# Mutating an antibody Fv against a thioredoxin family protein

The target was a thioredoxin family protein from Actinomycetes.

Target sequence: MVQVLVLYFASCPNWPEAGRRVRHALDQVGHPETAVTFVPVETDAEAAALGLRGSPTITVDGEDLFPAVLPPAGLSCRIYPTTSGPAGVPDLPDLIAALRERARR

Starting Fv: VH: QVQLVQSGAEVKKPGASVKVSCKASGYTSTWIVIHWVRQAPGQGLEWMGETDDELDQTTYNEKFKGKATMTRDTSTSTAYMELSSLRSEDTAVYYCTIEGVLRAWLAYWGQGTLVTVSS VL: DIVMTQTPLSLSVTPGQPASISCRSSQSFSNPVALLFIEWYLQKPGQSPKLLIYKLSKRASGVPDRFSGSGSGTGFTLKISRVEAEDVGVYYCFQNFTQPPTFGGGTKLEIK

The predicted pose of the binder on its target:
Amino acid sequence: MVQVLVLYFASCPNWPEAGRRVRHALDQVGHPETAVTFVPVETDAEAAALGLRGSPTITVDGEDLFPAVLPPAGLSCRIYPTTSGPAGVPDLPDLIAALRERARR
Amino acid sequence: QVQLVQSGAEVKKPGASVKVSCKASGYTSTWIVIHWVRQAPGQGLEWMGETDDELDQTTYNEKFKGKATMTRDTSTSTAYMELSSLRSEDTAVYYCTIEGVLRAWLAYWGQGTLVTVSS
Amino acid sequence: DIVMTQTPLSLSVTPGQPASISCRSSQSFSNPVALLFIEWYLQKPGQSPKLLIYKLSKRASGVPDRFSGSGSGTGFTLKISRVEAEDVGVYYCFQNFTQPPTFGGGTKLEIK
């Protein structure tokens, strides 16, 4: 896993926490050298072209980290299912599990 | 307005170390990423690395690992770059630069610090 | 590392005439996000570099609309529709997507 991006729309408030959790998860899975890169997305055309499926969208090597339920591309706030209900950011355990699965590829 | 003020020019002998400072002010975001770029005399720009204090993340260009050490002191809003084991080819202007608030680009640049390494 | 190759190395332009500077990356950027990290910088004589164009084609604050950026694949272009005396300096393209971020070698613009 070479590149980890957090695509975001500035008006959605959750991208800073997403970045911190992704950093924490990468450290826990043994990839402290992998940088977390933030990508601001400002227009619907950019969102469509870049695969922002609500903010934040987390990608690893260009693929959405949570592909099982992909909302439409757009400048909206993304909702992630968690064990304690819908949230604006994936839970840390889910991030760790998803990153470990990617590392096996 | 964002300002980056760097420490003054340095003259060093081969084998010495130098620590360049970069004081940042006037920005409205608490999430600051500071980059370092060098320019050898008469030559182009070369990215050296970046620090992101919010993520506790430092990323070096591999070419400068072991040569450069990049740190920050958030209490003084000052970034530092230390160059060790100086050689004549380390003679350059060293710039600090900060990403724009909502855009991840090198929007604000310090005035540069000339480091001259001569015997 | 991604090598960014600029052409020409220098150009001399009569004021009021257009100029075009090319930048080519050594590899195609497979992820379209990479285009958001194509930038142009101008270093005027005796000054620090300043951001001119970001996100491939967007002008930085205070940059006149005679500057435009474009490109796709491996080829990127900065155009100046009418060169003015204040445009003298060295232009650098930059990619900040693939680690390490890399600058082009620079293009020196002079007035005839």

Numbering ran sequentially along each chain. The target site combined hydrophobic strand residues (L5, L7, F38, V39) with helix residues (W15, P16, L50). Basic R20 and R23 faced the heavy chain, and acidic E42 and E46 faced the light chain.

Every gain, loss or tie in binding was computed, as was every structure; nothing was measured. Each variant was made from, and compared with, the best design so far, the incumbent.

## Heavy-chain Q57P + light-chain N31G

This variant ranked far lower and could not be placed reliably. Heavy-chain Q57 had hydrogen-bonded to target R23 and the V36 backbone, which proline's side chain cannot do. Light-chain N31 had only grazed the target, making Q57P the likelier cause.

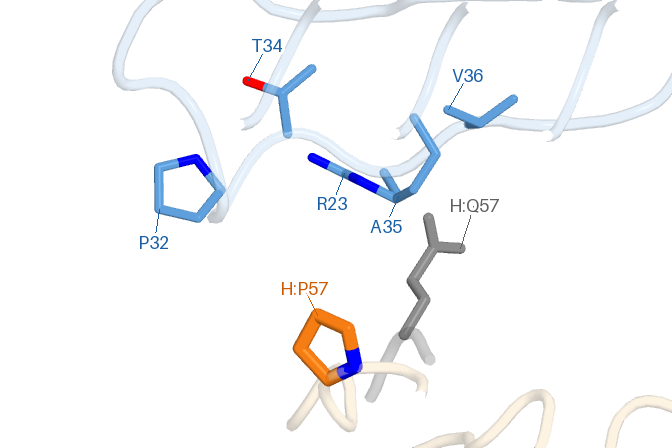
Heavy-chain Q57P overlaid on the earlier pose, with the old side chain gray, the new orange, and target R23, A35 and V36 blue. In every panel, a dashed line is a polar contact in that particular model; the text counts only contacts that most of the models share.

## Heavy-chain E99Q + A104G + W105Y + light-chain L36A

Predicted binding was essentially unchanged, and the incumbent stayed. The three heavy-chain positions had made little or no contact. Light-chain A36 lost leucine's packing against target L50, suggesting that this contact was dispensable or compensated.

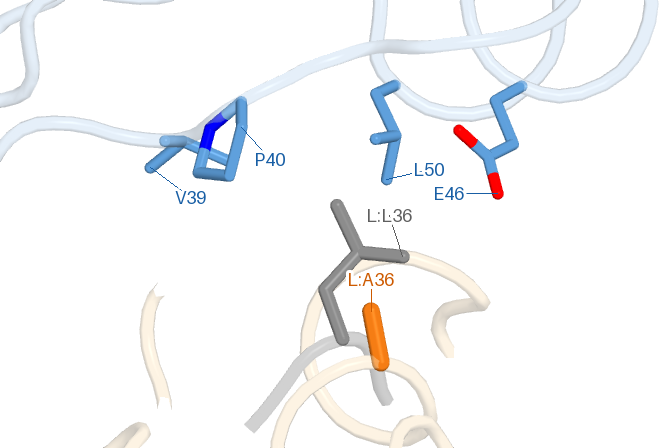
Light-chain L36A beside target E46 and L50.

## Heavy-chain L55S + L102Q

The pair was predicted to weaken binding greatly, and gave no dependable structure. Heavy-chain L55 had nestled against target R20, R23, V36 and F38, whereas heavy-chain L102 was peripheral. Small, polar serine probably could not replace that hydrophobic packing.

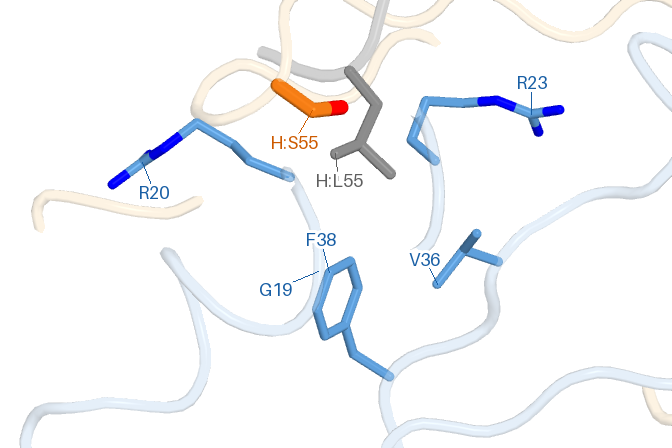
Heavy-chain L55S among target R20, R23, V36 and F38.

## Light-chain N31T + F37Y

These mutations were expected to hurt badly, and left the binding geometry uncertain. Light-chain F37 had rested on target T37 and V39. Tyrosine's hydroxyl may have been crowded or buried without a partner, although N31T could also have contributed.

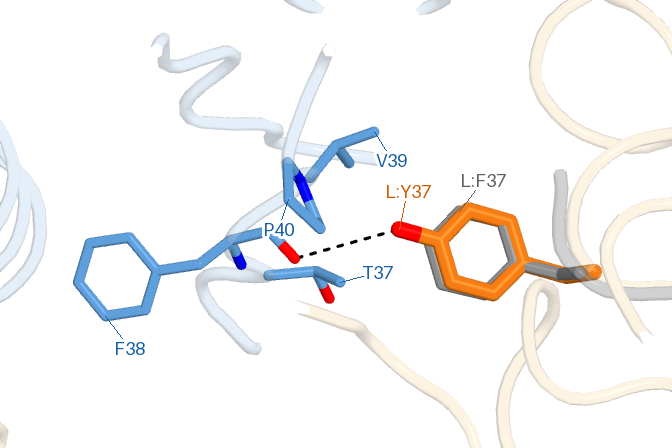
Light-chain F37Y near target T37 and V39.

## Heavy-chain L102M + light-chain F97L

The variant ranked lower. Light-chain F97 had contacted target Q3 and L5 while its backbone hydrogen-bonded to Q3; leucine kept only the Q3 packing. Heavy-chain position 102 remained marginal, so the missing ring was the more plausible cause.

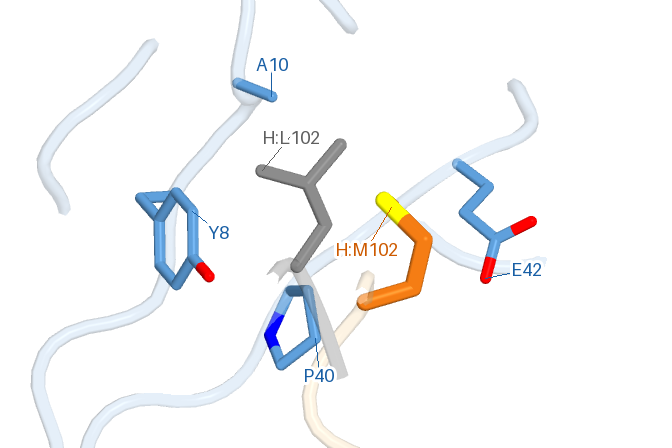
Heavy-chain L102M near target Y8, P40 and E42.

## Heavy-chain W31D + L55F + R103H + light-chain F37I

Much weaker binding was predicted, with no trustworthy complex. Heavy-chain W31 had covered target W15, P16 and F38, a nonpolar patch ill suited to aspartate. Two other packing residues, heavy-chain L55 and light-chain F37, also changed shape, so no single mutation could be blamed.

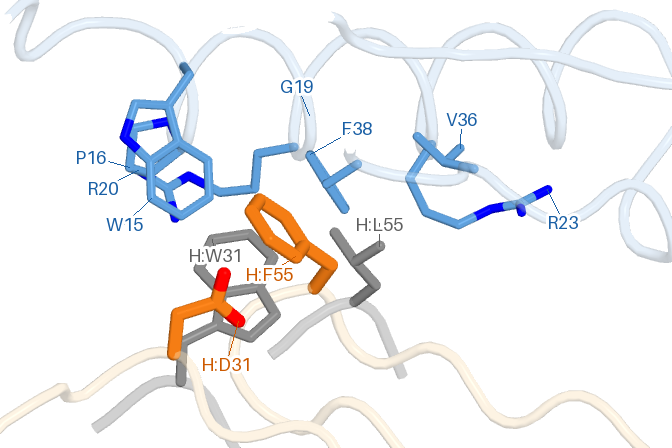
Heavy-chain W31D + L55F with target W15, P16, R20 and F38.

## Heavy-chain D52F + L102R + light-chain S30T + L36F

This variant ranked higher and became the incumbent. Heavy-chain F52 reached target F38, where aspartate had made no lasting contact. Light-chain F36 extended leucine's contact with target L50 to E46 and A49. Heavy-chain R102 only brushed the target, and light-chain T30 stayed clear.

Elsewhere, light-chain F37 replaced light-chain V33 against target L5, heavy-chain E54 lost its salt bridge to target R20, and heavy-chain L55 left target R23. The two new rings plausibly buried enough surface to outweigh the losses.

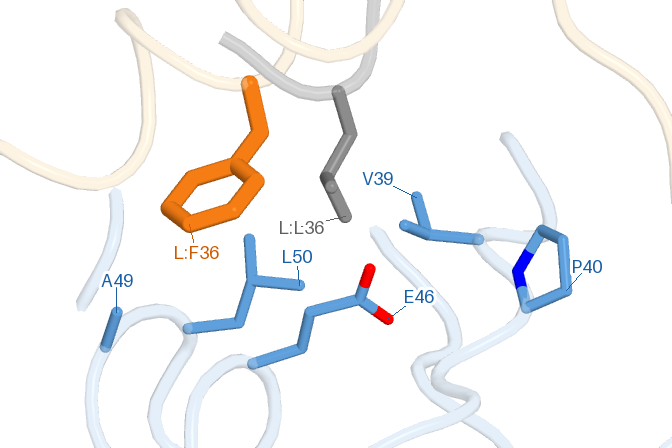
Light-chain L36F beside target E46, A49 and L50.

## Heavy-chain R103K + light-chain K55R

Together these swaps were predicted to strengthen binding, and both were carried forward. Heavy-chain K103 hydrogen-bonded to the target F38 backbone and lay against P40, where arginine had held no steady contact. Light-chain R55 preserved lysine's hydrogen bond to the target P40 backbone and salt bridge to E46. The new contacts pointed to heavy-chain K103, though it was not tested alone.

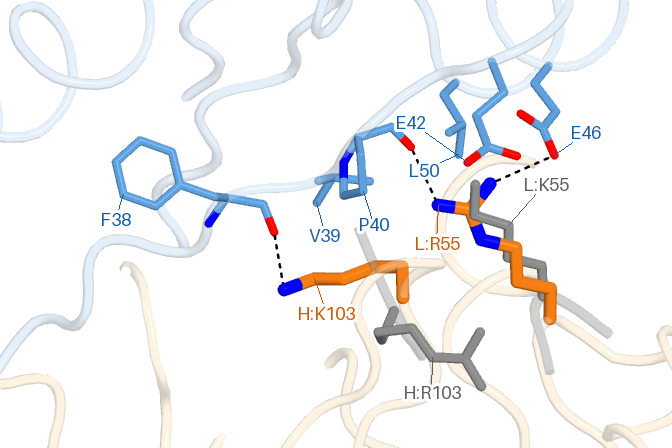
Heavy-chain R103K + light-chain K55R with target F38, P40 and E46.

## Heavy-chain L55P + light-chain F37G

The pair ranked far below the incumbent, and its placement was unresolved. Heavy-chain L55 had engaged target R20, V36 and F38, and light-chain F37 target L5. Both hydrophobic side chains were replaced, and proline and glycine may also have disturbed the loops.

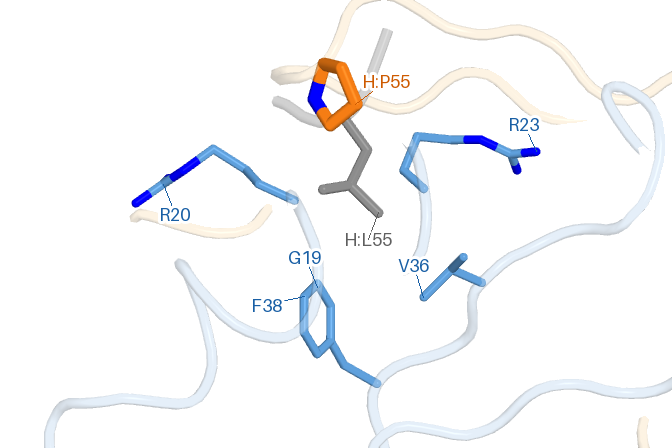
Heavy-chain L55P overlaid on the earlier pose, near target R20, V36 and F38.

## Heavy-chain W31Y + T59Y

This combination was expected to hurt. Heavy-chain Y31 kept target W15 and P16 but lost F38, and heavy-chain R102 replaced heavy-chain K103 against target P40. Heavy-chain Y59 added packing along target P32 to A35 and hydrogen bonds to R23 and the P32 and T34 backbones. Those additions apparently did not repay the loss of tryptophan's broader ring.

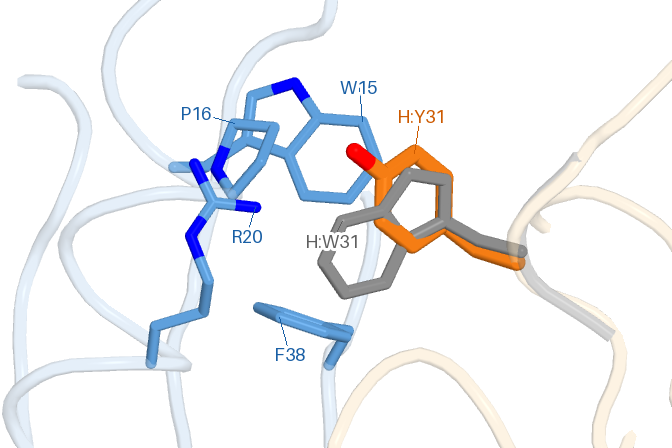
Heavy-chain W31Y against target W15, P16 and F38.

## Heavy-chain W31Q + F52I + R102K + light-chain T98R

Binding was predicted to weaken sharply. Heavy-chain Q31 lost target P16, heavy-chain I52 only skimmed target F38, and heavy-chain K102 lacked the salt bridge that arginine had by then formed with target E42. Light-chain R98 made no stable contact. Thinner aromatic packing and the lost charge pair probably both mattered.

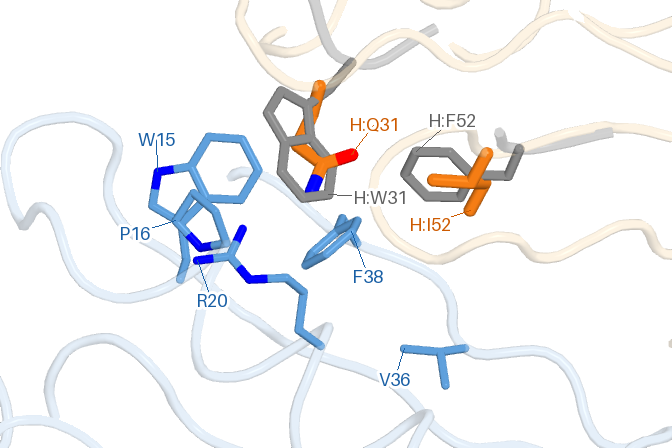
Heavy-chain W31Q + F52I near target W15, P16 and F38.

## Heavy-chain Q57W + light-chain R55K

The variant ranked far lower and gave no convincing binding mode. Lysine had served at light-chain position 55 earlier, so suspicion fell on heavy-chain W57, probably too bulky to reproduce glutamine's hydrogen bonds to target R23 and V36.

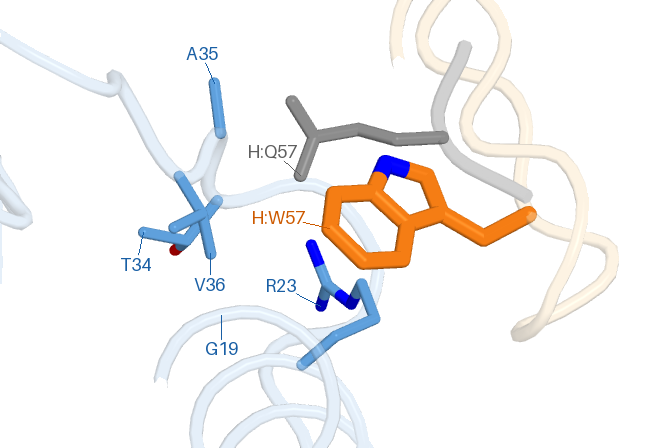
Heavy-chain Q57W beside target R23, A35 and V36.

## Heavy-chain Q57W + light-chain T98Y

A large loss of binding was again predicted, without a reliable complex. Light-chain T98 had made no steady contact. The shared mutation strengthened the inference that heavy-chain Q57's hydrogen bonds mattered.

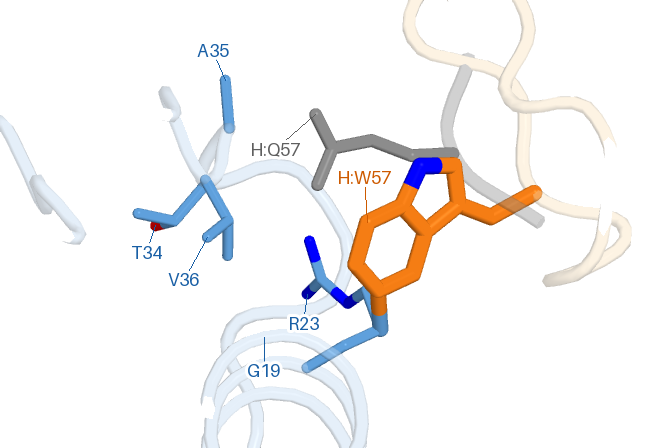
Heavy-chain Q57W with target G19, R23 and V36.

## Heavy-chain D53P + light-chain V33I

These mutations were expected to help, and both entered the incumbent. Light-chain V33 had contacted only target L50; isoleucine, one carbon larger, also reached L5 and L7, plausibly filling that hydrophobic patch better. Heavy-chain P53 stayed off the target but may have stiffened its loop, and heavy-chain W31 gained contact with target R20.

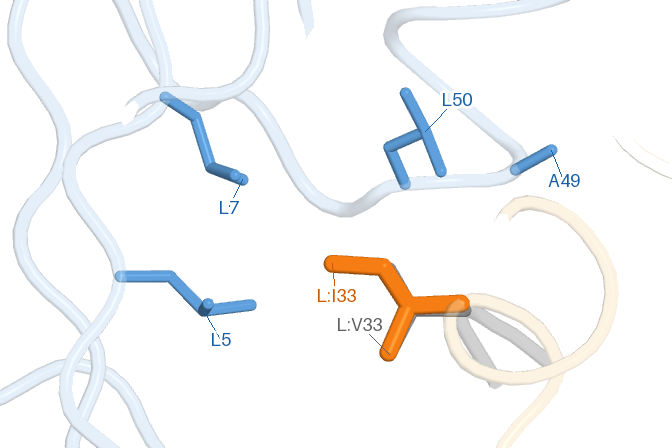
Light-chain V33I among target L5, L7 and L50.

## Heavy-chain K103R + light-chain F36P

This pair ranked lower. Light-chain P36 lost the ring's contacts with target E46 and L50, heavy-chain R103 kept target P40 but lost F38, and light-chain I33 slipped off target L7. New packing elsewhere, including light-chain P32 against target L50, apparently did not compensate.

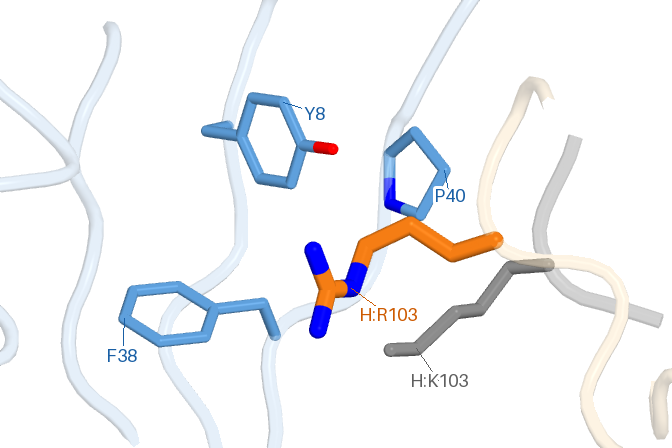
Heavy-chain K103R near target Y8, F38 and P40.

## Light-chain F36I + R55N

Weaker binding was predicted. Light-chain I36 retained target L50 but traded E46 for V39. Light-chain N55, short and neutral, lost both the hydrogen bond to target P40 and the salt bridge to E46. Heavy-chain K103 paired with target E46 instead, seemingly an incomplete substitute.

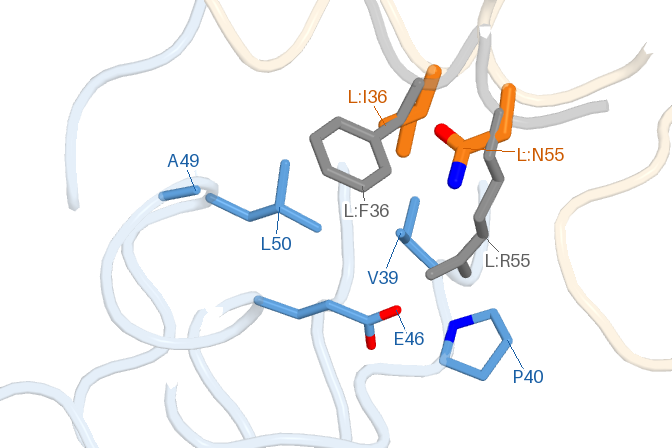
Light-chain F36I + R55N beside target V39, P40, E46 and L50.

## The final design

The best design carried heavy-chain D52F + D53P + L102R + R103K and light-chain S30T + V33I + L36F + K55R. It ranked far above the start, with a confidently predicted interface.

Final Fv: VH: QVQLVQSGAEVKKPGASVKVSCKASGYTSTWIVIHWVRQAPGQGLEWMGETFPELDQTTYNEKFKGKATMTRDTSTSTAYMELSSLRSEDTAVYYCTIEGVRKAWLAYWGQGTLVTVSS VL: DIVMTQTPLSLSVTPGQPASISCRSSQSFTNPIALFFIEWYLQKPGQSPKLLIYRLSKRASGVPDRFSGSGSGTGFTLKISRVEAEDVGVYYCFQNFTQPPTFGGGTKLEIK

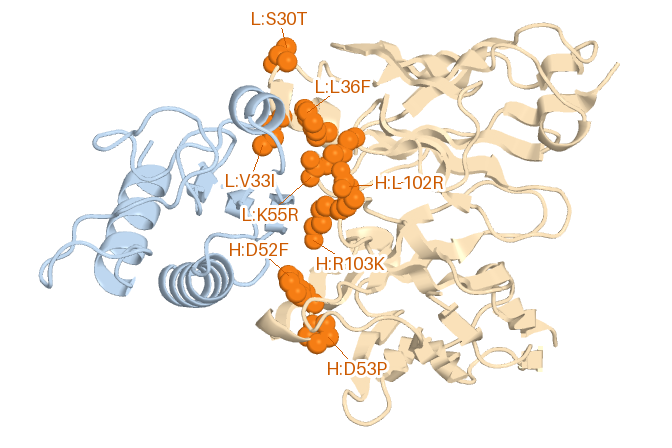
The final complex, with the target pale blue, the binder pale orange and side chains that differ from the start as orange spheres.

## What the target wanted

The predictions favored broad hydrophobic cover around target F38, from heavy-chain W31, F52 and L55, with heavy-chain K103 alongside. On the other chain they favored light-chain I33 and F36 around target L50, light-chain F37 on target T37 and V39, and light-chain F97 at target Q3.

The preferred polar partners were heavy-chain Q57 for target R23 and the V36 backbone, heavy-chain E54 for target R20, and arginines at heavy-chain 102 and light-chain 55 for target E42 and E46, respectively.

Because mutations came in groups, these preferences remained inferences. The predictions argued against shrinking the hydrophobic anchors or making them polar, putting proline at contact positions, replacing heavy-chain Q57 with a bulky ring, and removing the positive charge at light-chain 55.